# Nanobody variants against a Thioclava LprI-like protein

The target was the lysozyme inhibitor LprI-like N-terminal domain-containing protein from Thioclava.

Target sequence: MRWLMLALLPLTAAYPAAAQDLSVDPDTVHACLKDATGVLPDCIGDAAKACQSQPGGETTPGISACLQGEAQVWDDLLNAQYKGARARMLAQGGTDLADQLLEAQRAWIAFRDADCGLTYAVWGAGSIRTVMASDCYLHKTAQRALELRDLGNME

Starting nanobody, numbered sequentially rather than by an antibody scheme: QVQLVESGGGMVQPGGSLRLSCAASGFTGGIIAQSWVRRAPGKGPEWVSTIPGHDDSTSYADSVKGRFTISRDNAKNTLYLQMNSLKPEDTALYYCATPYWEGGRLLVHWGQGTQVTVSS

Here is the predicted structure of the unmutated complex.
């Protein structure tokens, strides 16, 4: 699950020091997960937007850093929601149902990485490619975390 | 509605110059960056240059460095690409690309493109 931050993004050392000081408030993301109705709430991206209002957050490296920061919080929540969803599937339908969830999750990870990798590749060497890829990872990861939150939580 | 309109393309001889324009309208709030992207005949899209909205860190593909200059006139809301020392391999349809926040998502808007043809 750490691929979001490392394997597909050229994040090494090129960012200005001000962009490296940017921070995302995890409580904004946790509130979005807790309070949102549905899986595409408008609160996805709110922590990154607040981060982008800080000095340096308006530059393309700063915008990317803010998006990556929120995406990392969503990735941590995704892993927690997956664990909860697996426990609910085990309780509902045993290992057969839980293994179907695992298969779906593995397919979803492969899709996210490929689709956001395509977004990155389309932009060549332009600085905007990291912004577009980071936004892709943020929204796909947030939506999946919310889907997993809702899975098997009917009552 | 947001709109992007490219202009300034045409036919030139190798070594010639052209200046492309991209007029933007309907973008409320700030534009975070704008790019030029080109598509040569039979090829996929190739990123050419980007100018961020809030810093002076312009960037260029290696194939155009030293020959092309991206700039922006904020008063006219217009993006430019000055192309000097043009080569036959610069022949392409040139597009203006503008990411813009809509409904919490970052969506890329494209113009129709303007054709640049470099031939002797």
């Amino acid at each position: 699950m750490r691929w979001l931050m490392l394997a597909l993004l050229p994040l090494t050392a090129a960012y200005p020091a001000a962009a490296q000081d940017l921070s995302v408030d995890p409580d904004t993301v946790h509130a979005c997960l807790k309070d949102a109705t549905g899986v595409l709430p408008d609160c996805i991206g709110d922590a990154a937007k607040a981060c982008q209002s800080q000095p340096g957050g308006e530059t393309t490296p700063g915008i990317s850093a803010c998006l990556q920061g929120e995406a990392q919080v969503w990735d941590d929540l995704l892993n927690a929601q997956y664990k909860g969803a697996r426990a609910r599937m085990l309780a509902q339908g045993g290992t057969d149902l839980a293994d179907q969830l695992l298969e779906a999750q593995r397919a979803w990870i492969a899709f996210r990485d490929a689709d956001c990798g395509l977004t990155y590749a389309v932009w060549g060497a332009g600085s905007i490619r990291t912004v577009m890829a980071s936004d892709c990872y943020l929204h796909k990861t947030a939506q999946r975390a919310l889907e997993l939150r809702d899975l098997g939580n009917m009552e | 509605q947001v709109q992007l309109v490219e202009s300034g393309g045409g036919m030139v001889q190798p070594g010639g110059s052209l200046r492309l324009s991209c007029a933007a309208s309907g973008f409320t709030g700030g534009i975070i960056a704008q790019s030029w992207v080109r598509r040569a005949p039979g090829k996929g899209p190739e990123w050419v240059s980007t100018i961020p909205g809030h810093d002076d860190s312009t960037s260029y593909a290696d194939s155009v460095k030293g020959r092309f200059t991206i700039s922006r006139d904020n008063a006219k809301n217009t993006l430019y690409l000055q192309m000097n020392s043009l080569k036959p391999e610069d022949t392409a349809l040139y597009y203006c690309a503008t990411p813009y926040w809509e409904g919490g998502r970052l969506l890329v808007h494209w113009g129709q493109g303007t054709q640049v043809t470099v031939s002797s």

All structures and binding effects here were predicted from computer models, and none was measured.

## Round 1: Ser59Lys

Ser59Lys put a long, positively charged side chain into the binder's CDR2. The starting design could not be placed reliably on the target, so its contacts were unknown. The predicted binding call was a loss. The variant's placement was also uncertain, leaving the loss unexplained.

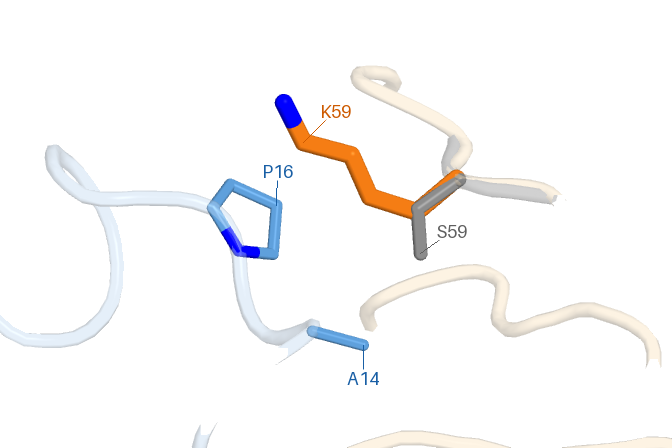
Ser59Lys near target Ala14 and Pro16, with the old binder overlaid on the new pose, the old side chain gray, the new one orange and target residues blue. Throughout, dashed lines are the polar contacts of just the one model drawn; only those that persist from model to model count as bonds in the text.

## Round 2: Ala33Thr

Ala33Thr added a branch and a hydroxyl to a CDR1 residue with no known partners. This mutation in the binder weakened predicted binding relative to the start. No trustworthy contacts emerged, although the position may have had little room to spare.

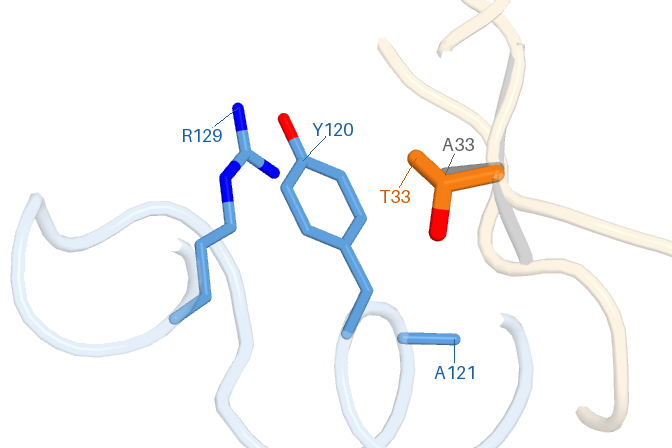
Ala33Thr near target Tyr120, Ala121 and Arg129, with the old binder overlaid on the new pose.

## Round 3: Pro52His

Pro52His replaced a CDR2 proline, its contacts unresolved, with a polar aromatic residue. The main result was a weaker modelled interaction with the target. The pose stayed doubtful. Proline restricts the backbone, so its removal may have loosened the loop.

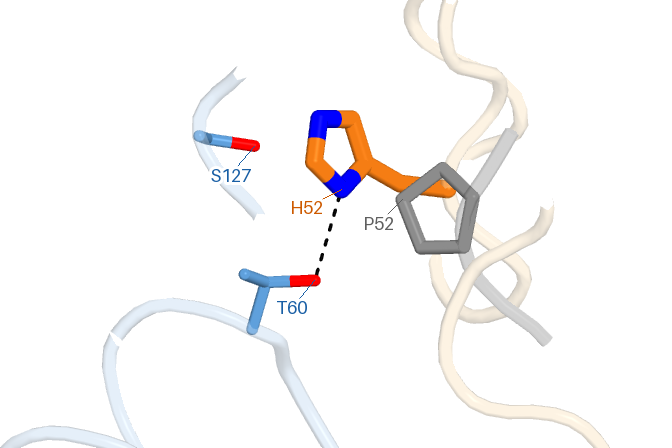
Pro52His with target Thr60 and Ser127.

## Round 4: Pro52Phe

Pro52Phe exchanged the same proline for a large nonpolar ring. For this binder, predicted association was disfavored relative to the best design so far, still the start. No reliable contacts were available, but histidine's polarity now seemed unlikely to be the whole problem.

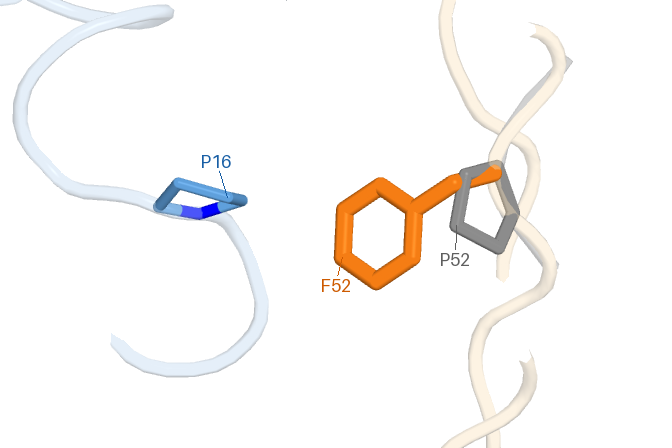
Pro52Phe near target Pro16, with the old binder superposed on the new pose.

## Round 5: Ser35Tyr

Ser35Tyr greatly enlarged a CDR1 residue whose target neighbors were unknown. The computed call was a loss. The complex remained too uncertain to show whether the added bulk was responsible.

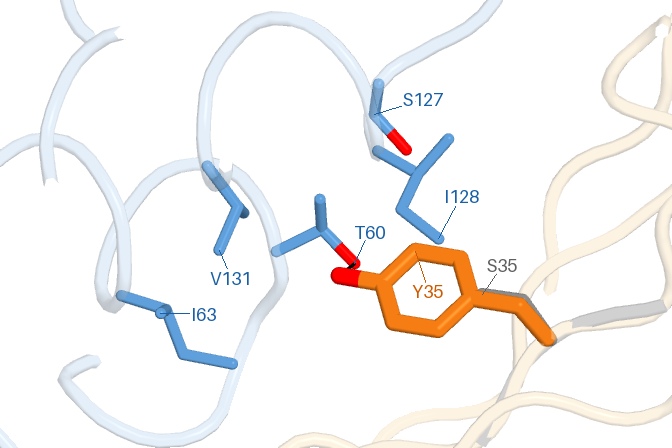
Ser35Tyr near target Thr60, Ile63 and Ile128, with the old binder overlaid on the new pose.

## Round 6: His54Asp

His54Asp placed a negative charge at a CDR2 position without established contacts. The mutation left predicted binding about as it was, and histidine was retained. Placement was still unreliable, but the position appeared to tolerate this change in size and charge.

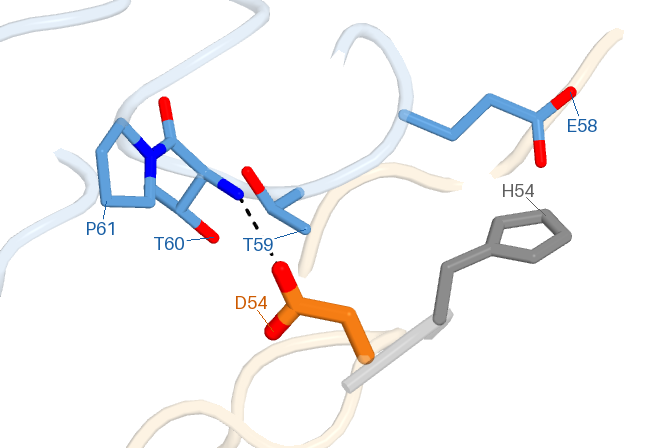
His54Asp with target Glu58, Thr59, Thr60 and Pro61.

## Round 7: Asp55Trp

Asp55Trp swapped a short CDR2 acid, its partners undetermined, for the largest aromatic side chain. Its expected effect was to weaken the interaction. Without a dependable pose, lost charge and added bulk were both plausible causes.

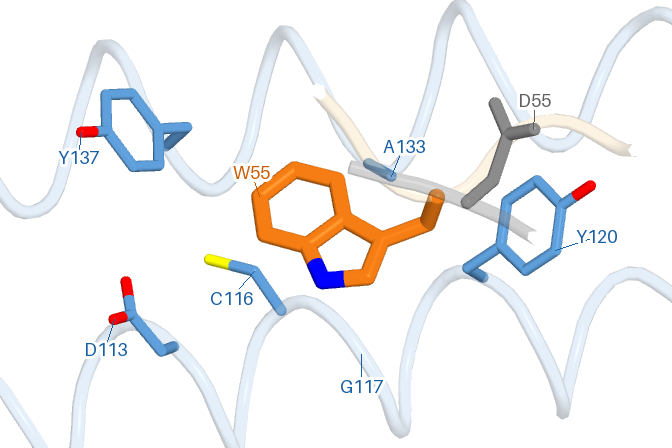
Asp55Trp near target Asp113, Tyr120 and Tyr137, with the old binder superposed on the new pose.

## Round 8: Asp55Tyr

Asp55Tyr replaced that aspartate with a hydroxyl-bearing ring. Modelled association was less favorable than for the best design so far. Contacts again could not be assigned, though the two aromatic variants together suggested a preference for something small or acidic.

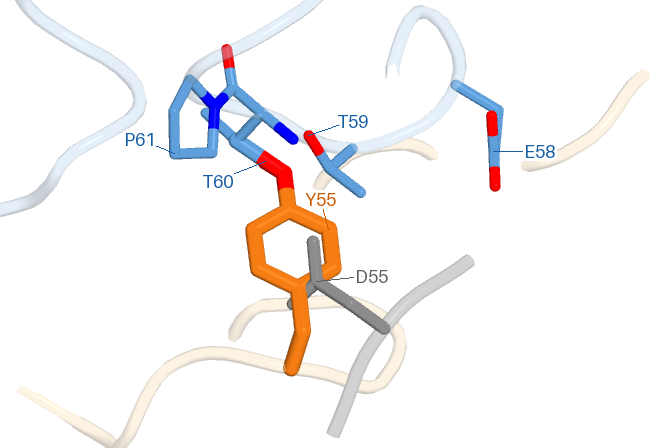
Asp55Tyr with target Glu58, Thr59, Thr60 and Pro61.

## Round 9: Pro99Leu

Pro99Leu changed a CDR3 proline with unknown contacts to a more flexible hydrophobic residue. The predicted call against the target was a loss. The pose was unsettled, but proline's shape may have mattered beyond its nonpolar character.

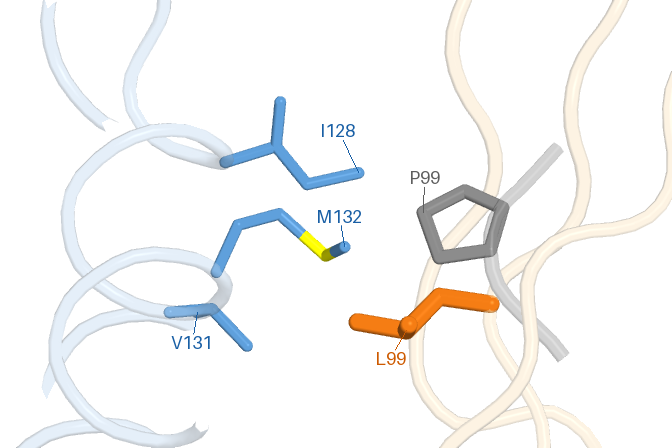
Pro99Leu with target Ile128, Val131 and Met132.

## Round 10: Thr50Ser

Thr50Ser removed a methyl group from a CDR2 residue with no assigned partners. This trim in the binder weakened computed binding. The methyl may have supplied packing or stiffened the local backbone, though the model was too uncertain to confirm either.

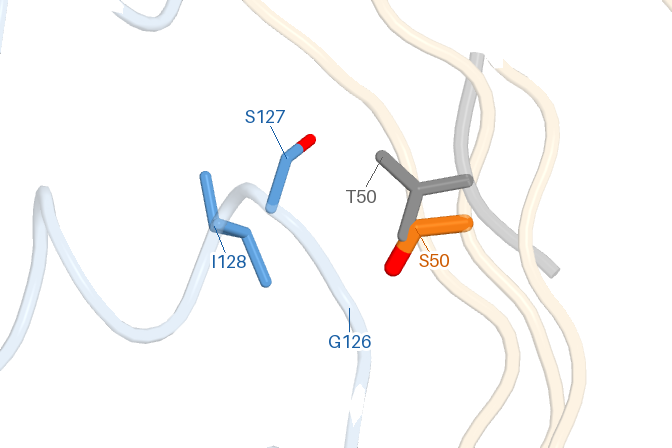
Thr50Ser with target Gly126, Ser127 and Ile128.

## Round 11: Pro52Asn

Pro52Asn substituted a compact amide for the CDR2 proline, whose contacts were still undefined. The upshot was a weaker predicted interaction, again without a credible pose. Small, large, polar and nonpolar replacements had all lost, pointing to a role for proline's constrained ring.

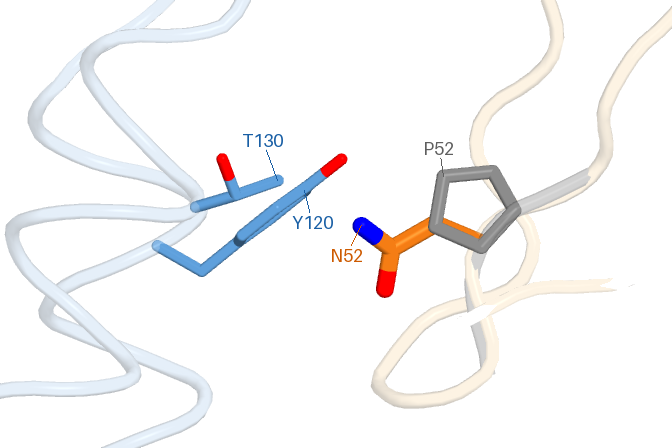
Pro52Asn near target Tyr120 and Thr130, with the old binder overlaid on the new pose.

## Round 12: Ile32Gln

Ile32Gln turned a hydrophobic CDR1 residue, its neighbors unresolved, into a polar one. For this variant, computed association was disfavored relative to the unchanged starting design. Lost nonpolar surface was a possible cause, with no firm contacts to support it.

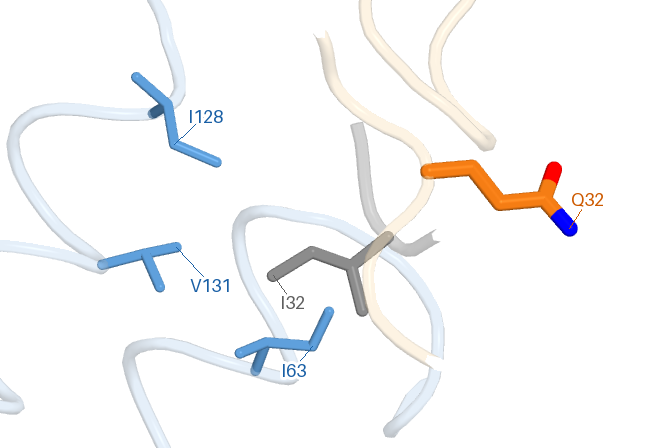
Ile32Gln with target Ile63, Ile128 and Val131.

## Round 13: Gly104Ser

Gly104Ser gave a small hydroxyl side chain to a CDR3 position with no known contacts. The predicted binding call was a gain, and the mutation was carried forward.

The binder now took a pose clear enough to interpret. Ser104 rested against target Gly45 and hydrogen-bonded to target Asp46, where a loop met a helix. A hydroxyl is a good donor for a carboxylate, and this pairing probably anchored CDR3. Replacing glycine may also have reduced the loop's flexibility.

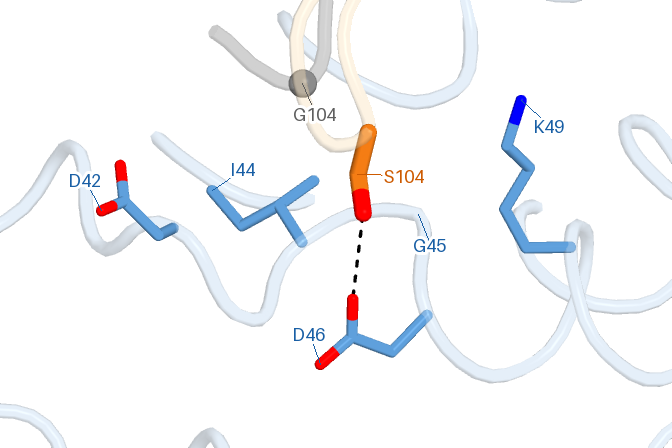
Gly104Ser with target Ile44, Gly45, Asp46 and Lys49.

## Round 14: Ser59Ile

Ser59Ile altered a CDR2 serine that only grazed target Ala125, Gly126 and Ser127. The mutation sharply weakened predicted binding and was dropped.

The variant no longer had a dependable placement. Since lysine had also lost here, a small side chain was probably needed to fit beside this stretch of target backbone.

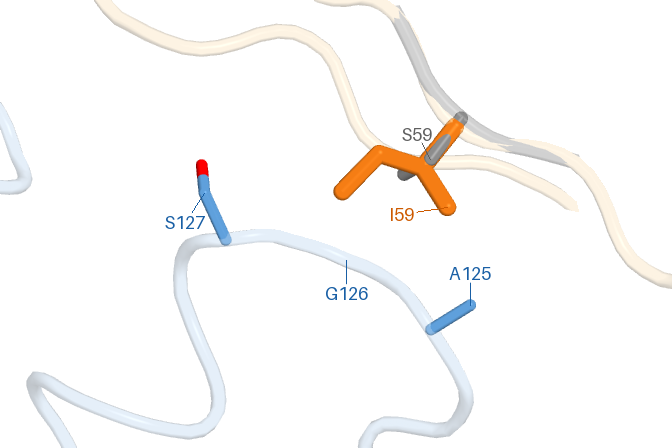
Ser59Ile near target Ala125, Gly126 and Ser127, with the variant overlaid on the earlier design's pose.

## Round 15: Trp101Phe

Trp101Phe shrank a CDR3 aromatic residue that lay against target Lys49 and Leu67. The key result was a stronger modelled interaction, so it joined Gly104Ser in the best design so far.

Phe101 instead contacted target Gln52 and Ile63, both in helices. The smaller, wholly nonpolar ring probably fitted this surface better, with isoleucine offering a natural hydrophobic partner.

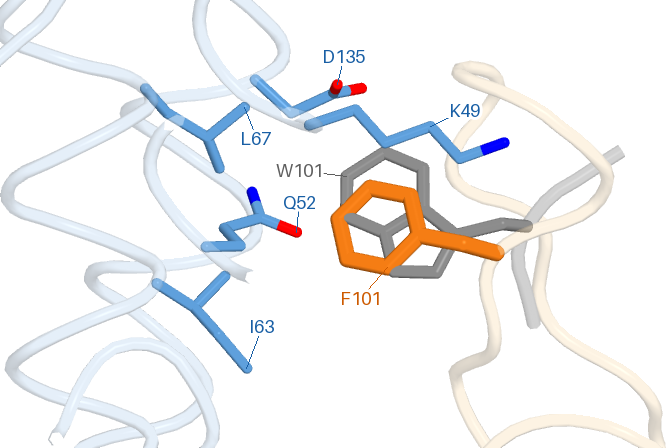
Trp101Phe with target Lys49, Gln52, Ile63 and Leu67.

## Round 16: Gly53Ile

Gly53Ile added a branched side chain at a CDR2 position with no consistent target contact. Predicted association was favored over the best design so far, and the mutation was kept.

Ile53 made no lasting contact either. Nearby, however, binder Asp55 gained packing against target Thr59 and a hydrogen bond to the backbone of target Thr60. The benefit was probably indirect, with isoleucine restricting the loop to a shape that presented Asp55 well.

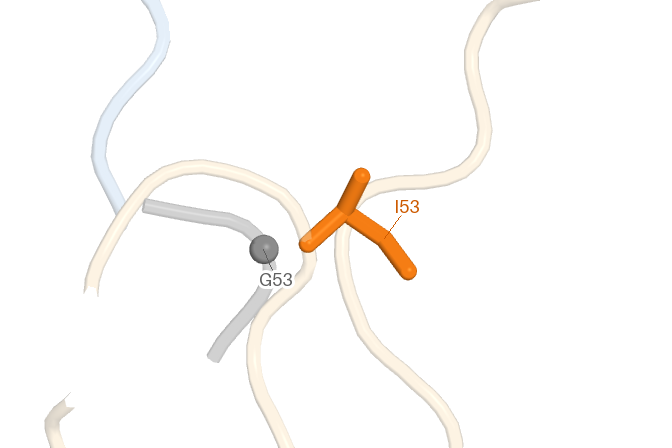
Gly53Ile, with no target residue near enough to be drawn.

## Round 17: Pro99Ser

Pro99Ser replaced the CDR3 proline nestled among target Trp123, Ile128 and Met132. The computed call was a loss, so proline stayed.

Of those partners, Ser99 kept only Ile128, and binder Ser59 lost a hydrogen bond it had by then formed to the backbone of target Ala125. Binder Trp47, Leu106 and Val108 gained contacts with target Gly126, Val131 and Met132, respectively, which apparently did not compensate. Together with the leucine result, this suggested that proline supplied both hydrophobic fit and loop geometry.

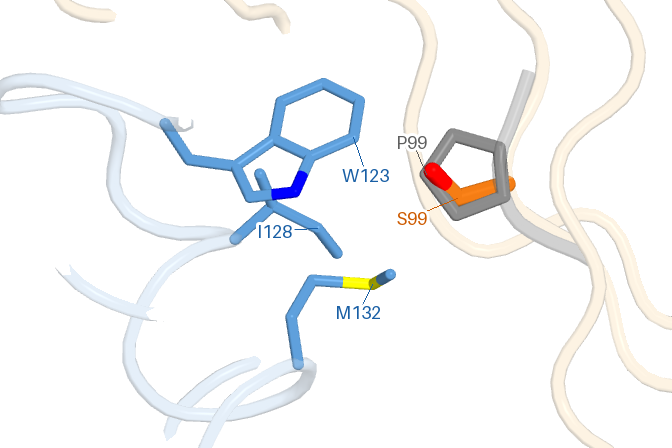
Pro99Ser with target Trp123, Ile128 and Met132.

## Round 18: Phe101Asp

Phe101Asp put a short acid in place of the CDR3 ring touching target Gln52 and Ile63. This change in the binder greatly weakened predicted binding and was discarded.

Asp101 formed a salt bridge with target Lys49, which also hydrogen-bonded to the backbone of binder Gly103. Target His139 gained a hydrogen bond with the binder's Ser104 backbone and packing from binder Arg105. However, the ring's contacts disappeared, as did those of Ser104 with target Gly45 and Asp46. CDR3 seemed to have shifted, trading its anchors for less valuable, mostly polar interactions.

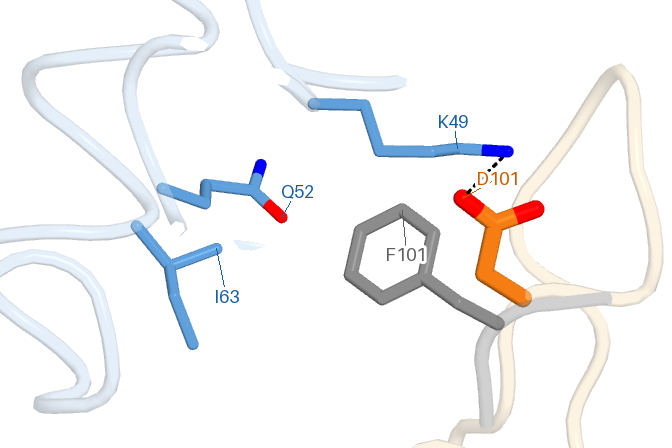
Phe101Asp with target Lys49, Gln52 and Ile63.

## The final design and the target's preferences

The best design overall carried Gly53Ile/Trp101Phe/Gly104Ser. Its predicted binding ranked far above the start, although confidence in its modelled interface was only moderate.

Final sequence: QVQLVESGGGMVQPGGSLRLSCAASGFTGGIIAQSWVRRAPGKGPEWVSTIPIHDDSTSYADSVKGRFTISRDNAKNTLYLQMNSLKPEDTALYYCATPYFEGSRLLVHWGQGTQVTVSS

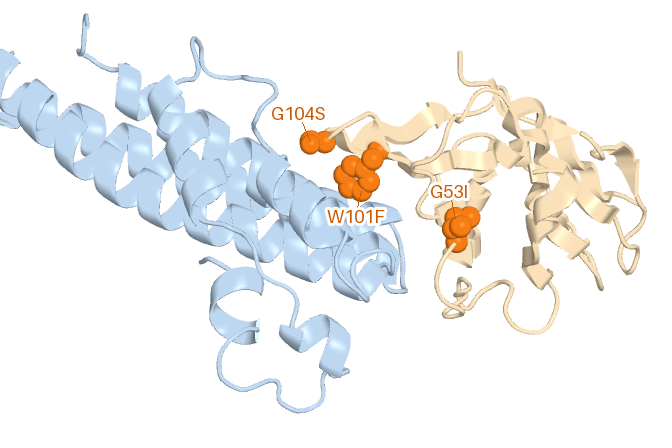
The final complex, with the target pale blue, the binder pale orange and the side chains introduced by Gly53Ile/Trp101Phe/Gly104Ser as orange spheres.

The predictions favored nonpolar cover for the target's helical surface. Target Ile128 was contacted by binder Ile32, Ala33, Thr50 and Pro99, and target Ile63 by binder Ile32 and Phe101. Binder Trp47, Pro99 and Val108 met target Trp123, while Pro99 and Leu106 met target Met132. Proline was preferred at binder position 99, and phenylalanine over tryptophan or aspartate at 101. Ile32, Ala33 and Thr50 each beat one alternative, though only while the pose was uncertain, and positions 47, 106 and 108 were never varied.

Around that patch, the models favored short hydrogen-bonding side chains on the binder: Ser104 for target Asp46, Asp55 for target Thr60 and Ser59 for the backbone of target Ala125. They also favored binder Pro52, lying against target Thr60, and isoleucine over glycine at 53, both plausibly shaping CDR2.

The predictions argued against bulky residues at binder positions 35, 55 and 59, against replacing Pro52 or Pro99, and against giving up the aromatic packing at 101 for a salt bridge.